# Fitting a nanobody to a protein adenylyltransferase

How do you grip a surface that is mostly charge? The site on this target, a protein adenylyltransferase, is largely helical, with arginines, glutamates and a lysine around a small nonpolar patch of alanine and leucine. A binder has to cover that patch while accommodating neighbours that are costly to strip of water. All structures and binding effects described here are computed, and none has been measured.

Target sequence: MGFRKYKYNQIHRTSAMNLEELLRSRRAEILAIAEKYGVRNVRIFGSVARGEADDESDVDLLVEPMPGFTLLKSSAMSRELERLLGRRVDVVSERGLRERIRDRVLKEAVPL

Starting nanobody: QVQLQESGGGLVQPGGSLRLSCAASGRIFSDGEMSWFRQAPGKEREFVAVAYLSDGSTFYADSVQGRFTVSRDDAKNTVYLQMNSLKPEDTAVYYCAIVNLEPGRPPQLYWGQGTQVTVSA

Co-folded model of the target and the binder:
């Protein structure tokens, strides 16, 4: 008796645990989108990474940009991920981290 | 490195069936996942289905739910996509993909070369 296959087809999660499960269930899709937009090393930070997310929380993704990554591509990637996940998604480049928060974000970030 | 080889594509009439195979070689970790994506002419590659290697659970895109089934042969490191009740809109190149979850490293996504499926009267 494994996971029921229909559970992953119905994304009606409203709790912090549901958001983490959603991210894992969509991992291949998130990575394929990341590849399309020229980023790698996708990590989760913010409230999801800290175990503090609720049904109103954003998804914060930290990425390592490849050459040619731009703010326009970052915005387009965020919109595509929002469509996939049904939630607000912020995509932040590692190089775009402000000095004041850099250490905290890097320490809390976890692999997708 | 992980290498993927798809097979089983072809031409089939609407309502027909095909079974695709994806054989994986190289180092694959037990927490990984094997997926099917497809790309129709002029469209972006889209998710079809995934099988999680740790527990064998599966997940399907809405457009194929109830018509497509993923199964696997662990001894051969092979995942199958059984496609039933095929429709012209299922016409695409089908890609196998694997997410390899090596401890201590970011998840790694690998793609096969693709196999053509054509559903036409």
């Amino acid at each position: 008796m494994g996971f029921r296959k229909y559970k992953y087809n119905q994304i009606h999660r409203t709790s912090a645990m549901n958001l983490e499960e959603l991210l894992r269930s969509r991992r291949a899709e998130i990575l394929a989108i990341a590849e399309k937009y020229g980023v790698r090393n996708v990590r989760i930070f913010g409230s999801v990474a800290r175990g503090e997310a609720d049904d109103e929380s954003d998804v914060d993704l930290l990425v390592e940009p490849m050459p040619g990554f731009t703010l326009l591509k970052s915005s387009a990637m965020s919109r595509e991920l929002e469509r996939l996940l049904g939630r607000r998604v912020d995509v932040v480049s590692e190089r775009g981290l402000r000095e004041r928060i850099r250490d905290r974000v890097l320490k809390e970030a976890v692999p997708l | 490195q992980v290498q993927l080889q798809e097979s089983g594509g072809g031409l089939v009439q609407p309502g027909g069936s095909l079974r695709l195979s994806c054989a994986a070689s190289g180092r694959i970790f037990s927490d990984g996942e094997m997926s099917w994506f497809r790309q129709a002419p002029g469209k972006e590659r889209e998710f079809v289905a995934v099988a999680y290697l740790s527990d064998g659970s599966t997940f399907y895109a809405d457009s194929v739910q109830g018509r497509f089934t993923v199964s696997r042969d662990d001894a051969k490191n092979t995942v199958y996509l059984q496609m039933n009740s095929l429709k012209p809109e299922d016409t695409a190149v089908y890609y196998c993909a694997i997410v390899n979850l090596e401890p201590g490293r970011p998840p790694q996504l690998y793609w096969g070369q693709g196999t053509q499926v054509t559903v036409s009267a």

Numbering runs sequentially along each chain, with no antibody scheme. In the starting model, the nanobody's framework F37 and CDR3 residues V99 and L109 cover the target's patch of A28, L31 and A32. Binder E33 and E44 form salt bridges with target R27 and K36, respectively.

Every mutation is in the nanobody, and each mutant is built on and compared with the working design, the best so far.

## V99W

What happens with tryptophan at position 99?

Prediction: V99W is strongly deleterious. Valine rests against target A28 and L31, whereas the mutant finds no reliable binding mode. The indole is probably too large for that space.

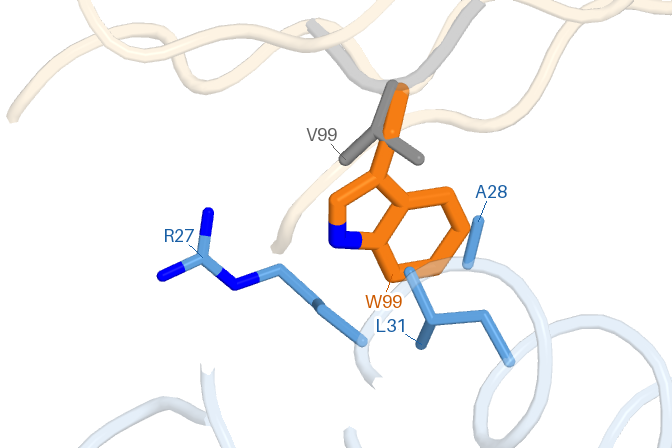
V99W beside target R27, A28 and L31, with the old side chain gray, the new one orange and target residues blue. Dashes in these pictures mark polar contacts in a single prediction; the text follows the consensus of the predictions, so the two can differ.

## P107F

Can phenylalanine stand in for this CDR3 proline?

Prediction: P107F underperforms badly in silico. Proline lies against target R27, and with phenylalanine the complex cannot be placed confidently. Extra bulk or lost loop rigidity could be responsible.

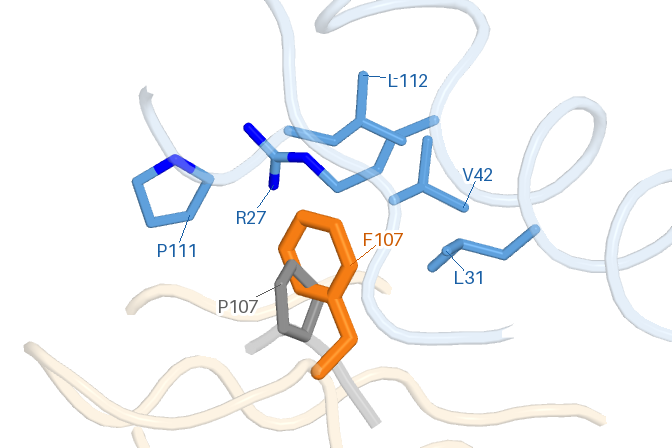
P107F with target R27, L31, P111 and L112.

## S35Y+Y52F+D55G+F59L

How do these CDR1 and CDR2 changes fare together?

Prediction: The modelled interface deteriorates with S35Y+Y52F+D55G+F59L. Y35 gains packing against target A28, but F52 lacks the hydroxyl that bonded to the backbone of target S25. Binder positions 59 and 37 also lose contact with target R26 and A32, respectively. No single mutation can be blamed.

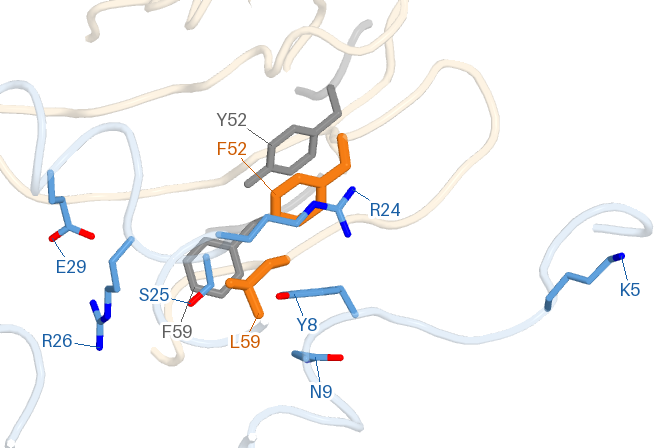
F59L and Y52F near target R24, S25, R26 and E29.

## S57R

Does arginine suit position 57 in CDR2?

Prediction: S57R is beneficial and becomes the working design. Neither side chain holds a steady target contact, so direct interactions do not explain the gain. The nanobody shifts: Y52 bonds to the backbone of target R24, F59 moves from target R26 to S25, and P107 meets target P111. F37 and V99 release target E29 and A28, respectively.

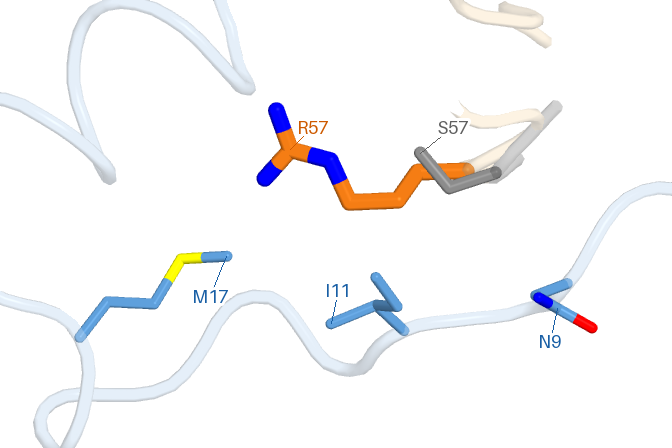
S57R alongside target N9, I11 and M17.

## R57S+Q108R

What if the arginine moves from CDR2 to CDR3?

Prediction: R57S+Q108R is expected to hurt. In a shifted pose, S57 only grazes target R24, and R108 loses glutamine's faint contact with target L31. Undoing S57R may account for the decline.

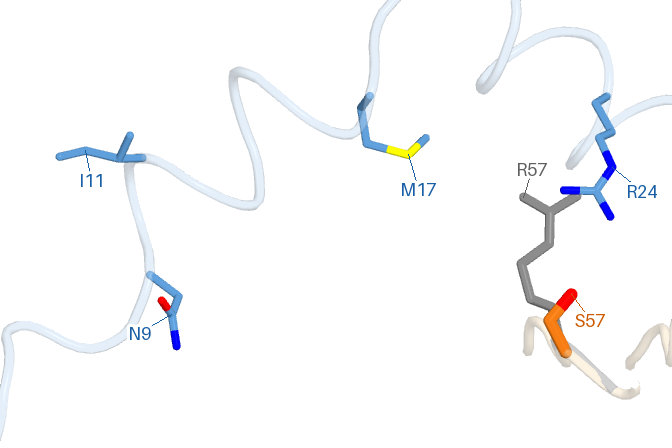
R57S with target N9, I11, M17 and R24.

## G56A+T58V+F59D+P107Y

How does a remodelled CDR2 combine with tyrosine in CDR3?

Prediction: G56A+T58V+F59D+P107Y greatly underperforms in silico. Y107 trades target P111 for R27 and L112, while positions 56 and 58 remain unengaged. D59 gives up packing against target S25, and the shift costs Y52 its own packing there and its bond to target R24. These CDR2 losses may outweigh the new contacts.

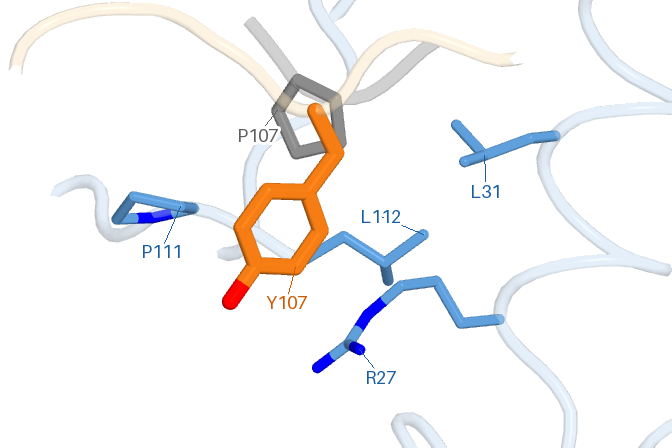
P107Y among target R27, L31, P111 and L112.

## Y52N

Can a smaller polar residue do this tyrosine's job?

Prediction: Y52N is deleterious. Tyrosine hydrogen-bonds to the backbone of target R24 and S25 and leans on S25, while asparagine makes no lasting contact. Its amide can form hydrogen bonds but presumably cannot reach.

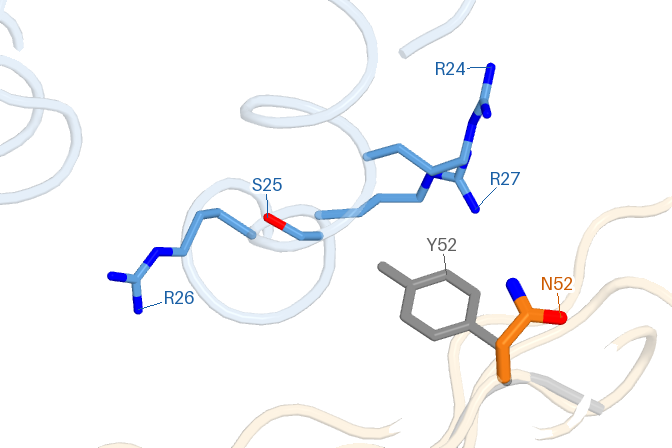
Y52N opposite target residues R24 to R27.

## Q108Y+L109S

What do tyrosine and serine bring to CDR3?

Prediction: With Q108Y+L109S, the modelled interface deteriorates sharply. Q108 only brushes target L31, but L109 spans target A28, L31 and A32. The mutant has no dependable pose, most plausibly because small, polar serine cannot cover that patch.

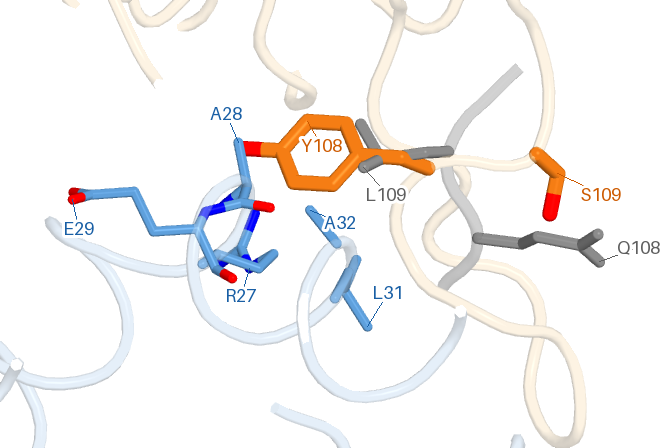
L109S and Q108Y by target A28, L31 and A32.

## F59I+L109R

How about isoleucine at 59 and arginine at 109?

Prediction: F59I+L109R is expected to hurt severely. It replaces the ring against target S25 and the leucine on the nonpolar patch, and no convincing complex emerges. Burying arginine's charge is a likely cost, though F59I may contribute.

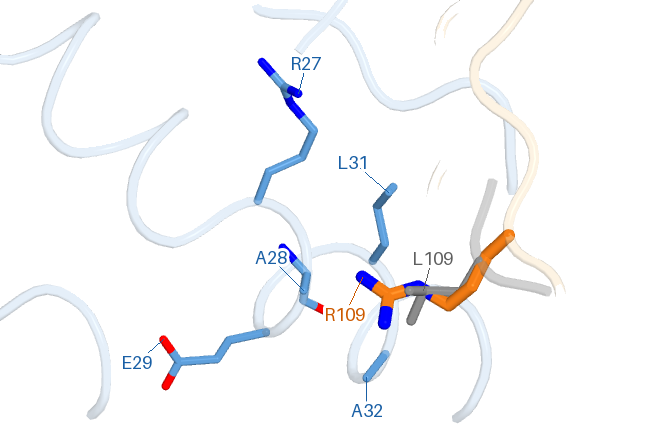
L109R facing target A28, E29, L31 and A32.

## E33M+Q108P

What follows from methionine in CDR1 and proline in CDR3?

Prediction: E33M+Q108P is highly deleterious, leaving the pose uncertain. E33 pairs with target R27 and accepts a hydrogen bond from the backbone of target A28. Methionine cannot reproduce that chemistry, and proline may separately distort CDR3.

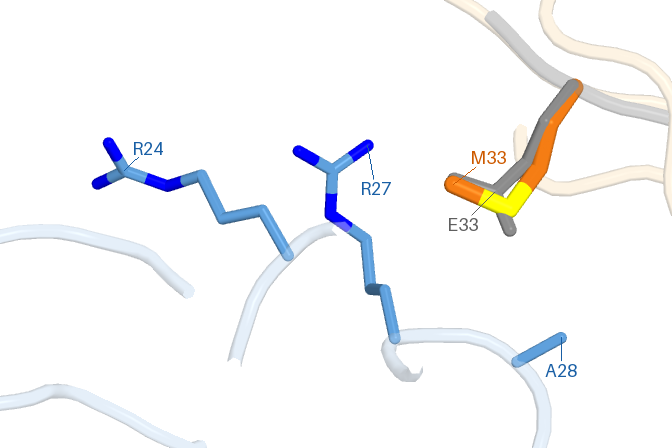
E33M next to target R24, R27 and A28.

## T58L+L109I

Does leucine at 58 go with isoleucine at 109?

Prediction: T58L+L109I underperforms by a wide margin in silico, with no settled binding mode. Isoleucine branches nearer the backbone and may fit target A28, L31 and A32 less well. T58 has no steady contact to lose, but enlarging it could also matter.

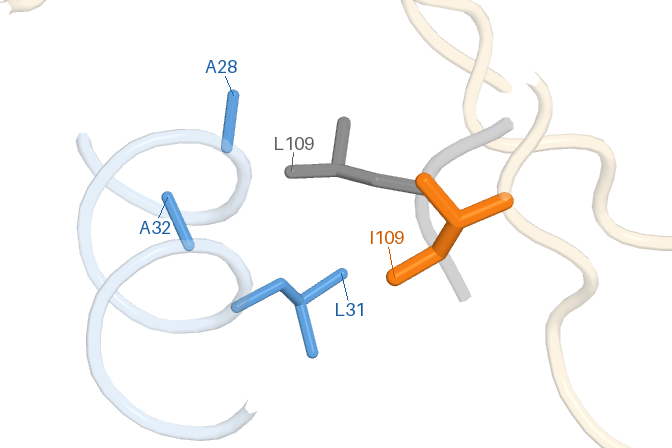
L109I with target A28, L31 and A32.

## D31Y+S35I+R57F+L101W

What does added bulk across the CDRs do?

Prediction: The modelled interface deteriorates drastically with D31Y+S35I+R57F+L101W. Beforehand, L101 rests on target R27, D31 and S35 skim target R27 and A28, and R57 has no steady partner. Afterwards the nanobody cannot be placed reliably. Crowding is plausible, as is the loss of R57.

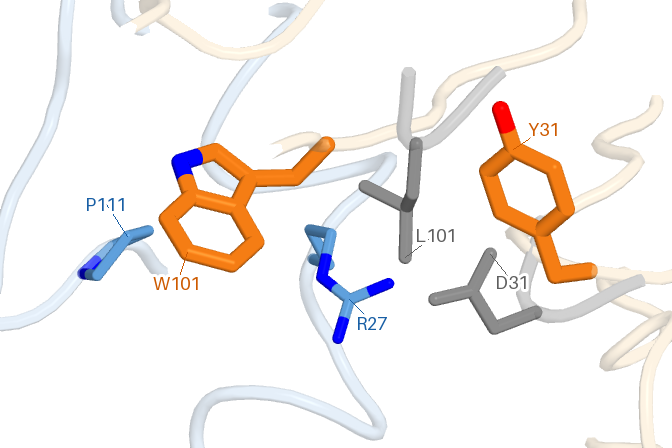
L101W and D31Y near target R27 and P111.

## R57V

Can valine replace the CDR2 arginine?

Prediction: R57V is strongly deleterious. Neither residue engages the target steadily. As the pose changes, L109 loses target A28, although D55 gains a salt bridge with target R24 and F37 regains target E29. The contacts do not explain so large a drop.

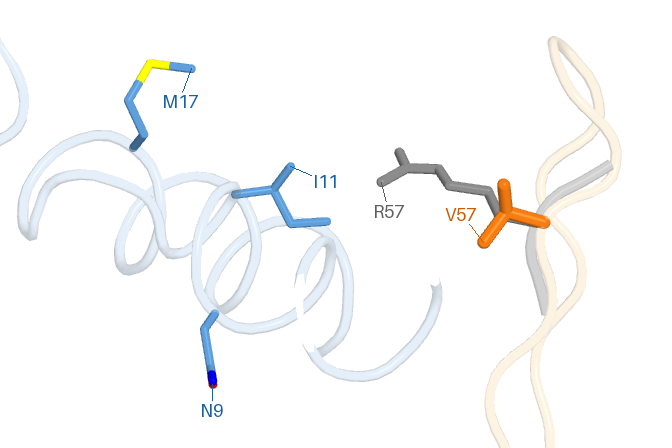
R57V beside target N9, I11 and M17.

## T58S+V99A

What happens when both side chains are trimmed?

Prediction: T58S+V99A is expected to hurt substantially, and yields no trustworthy pose. V99 touches target L31 while T58 has no regular partner, so a gap left by alanine is the likelier cause.

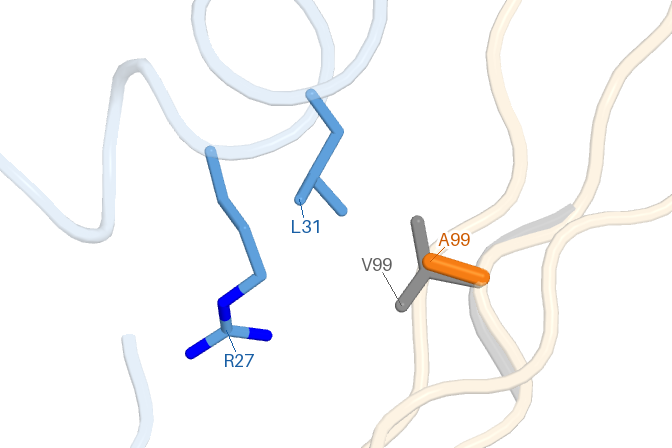
V99A with target R27 and L31.

## T58A+F59L

How do alanine and leucine fare side by side in CDR2?

Prediction: T58A+F59L outperforms the working design in silico and replaces it. The nanobody repositions, with A58 brushing target R4 and Y6 and position 59 switching from target S25 to I11. Y52 loses its bond to target R24. Smaller side chains may let CDR2 settle differently, but neither mutation earns sole credit, and F59L also appeared in an earlier mutant that underperformed.

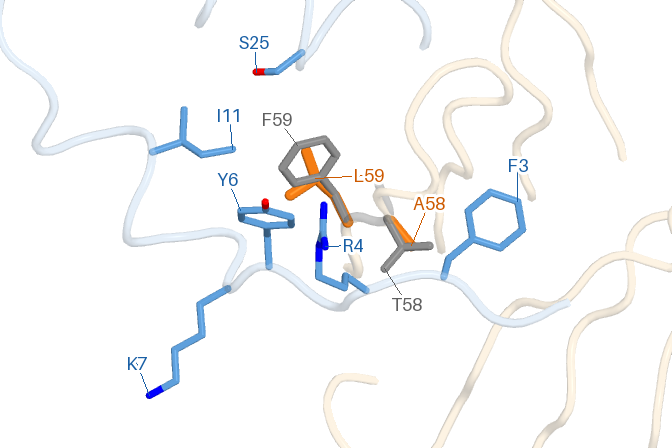
F59L and T58A among target R4, Y6, I11 and S25.

## L53S+V99T+P107V+Q108E

What comes of pairing serine at 53 with a revised CDR3?

Prediction: The modelled interface improves with L53S+V99T+P107V+Q108E, and the whole set is carried forward. E108 forms a salt bridge with target R40, where glutamine merely grazed target L31. In the shifted pose, position 107 moves from target P111 to R27 and L31, and position 99 from target L31 to R27. S53 drops a marginal contact with target F3. Charge pairing and compact packing are plausible contributors, though their shares are unknown.

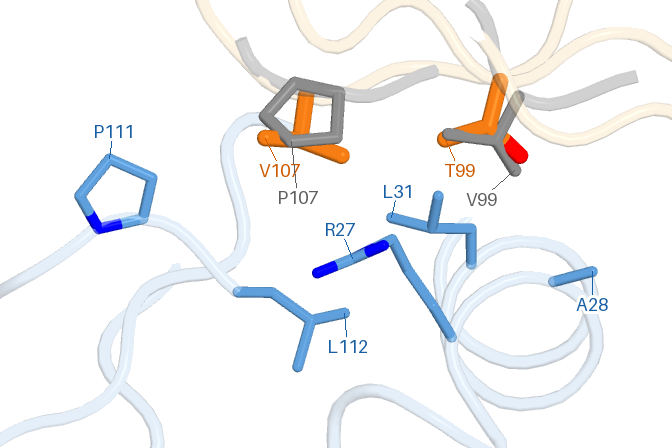
P107V and V99T around target R27, A28, L31 and P111.

## L101F

Does an aromatic ring at 101 change anything?

Prediction: L101F is about neutral, so the working design keeps leucine. Both side chains lie against target R27, but with phenylalanine present, T99 and V107 lose their packing on that arginine. The ring may simply trade one kind of coverage for another.

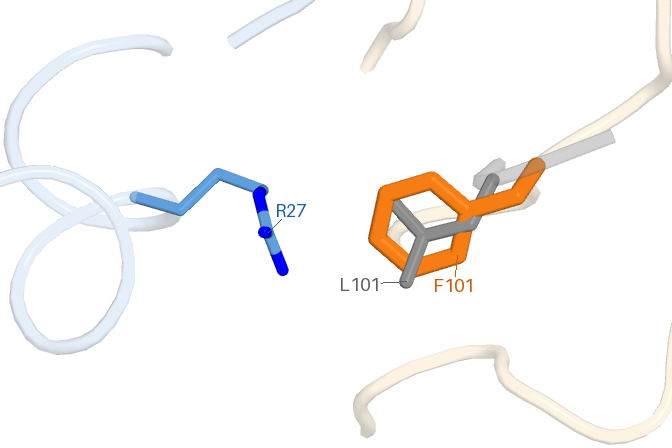
L101F beside target R27.

## S35D

How does a negative charge behave at 35 in CDR1?

Prediction: S35D is severely deleterious. Serine just reaches target A28, and the mutant has no well-defined pose. Aspartate probably pays to shed water beside an alanine that cannot offset its charge.

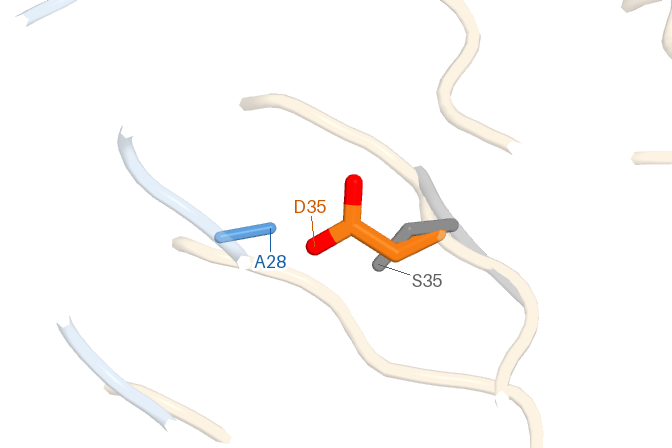
S35D next to target A28.

## A58F+L59V+T99L+P106R

What if new hydrophobic residues accompany arginine at 106?

Prediction: A58F+L59V+T99L+P106R underperforms heavily in silico and is not kept. In the working design, L59 now rests on target R26, T99 on target R27 and P106 on target N41, while A58 has no stable contact. The mutant cannot be positioned with confidence. Crowding or repulsion between R106 and target R40 could contribute.

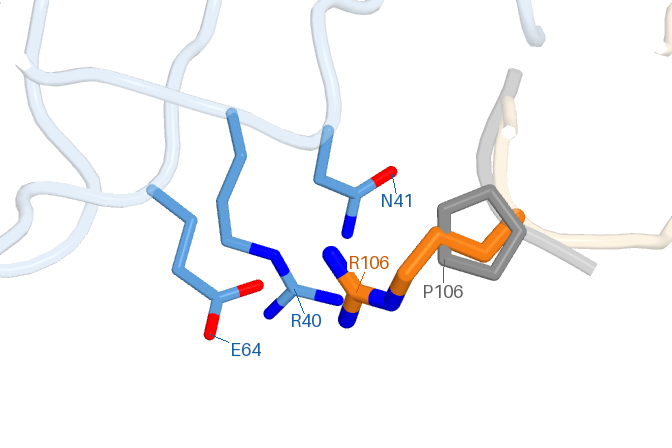
P106R near target R40, N41 and E64.

## The resulting design

The best design is L53S+S57R+T58A+F59L+V99T+P107V+Q108E. It far outperforms the starting nanobody in silico, and its interface is modelled with confidence.

Final sequence: QVQLQESGGGLVQPGGSLRLSCAASGRIFSDGEMSWFRQAPGKEREFVAVAYSSDGRALYADSVQGRFTVSRDDAKNTVYLQMNSLKPEDTAVYYCAITNLEPGRPVELYWGQGTQVTVSA

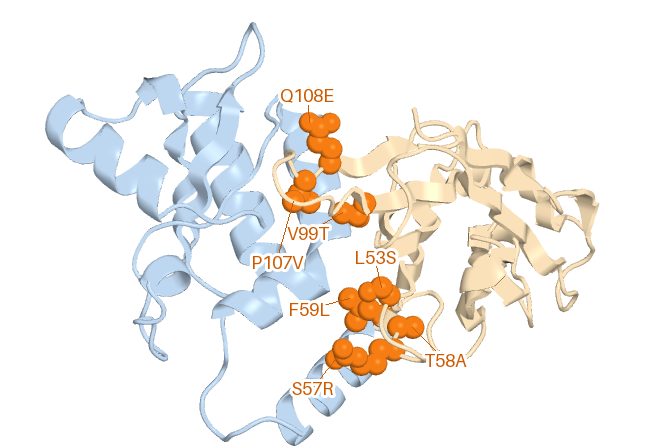
The whole final complex, with the target pale blue, the binder pale orange and side chains that differ from the start as orange spheres.

## What this target wants from a binder

The predictions favor close nonpolar cover for target A28, L31 and A32, supplied by binder F37, V107 and L109. Every mutant replacing L109 fares much worse, although each carries another change. Compact, branched residues such as threonine at 99 and valine at 107 suit the area around target R27, while binder position 101 accepts leucine or phenylalanine.

Around that core, the models favor glutamates facing positive charges: binder E33 with target R27, E44 with target K36 and E108 with target R40. Binder Y52 supplies the reach and hydroxyl to bond to the backbone of target S25, and W111 bonds to target E35. CDR2 does best with arginine at 57, for reasons the contacts leave open, and with alanine and leucine together at 58 and 59.

On the binder, the predictions argue against large aromatics at 99 or 107, aspartate at 35, asparagine at 52 and valine at 57. Bulk or unpaired charge beside the target's small nonpolar patch appears to be the main hazard.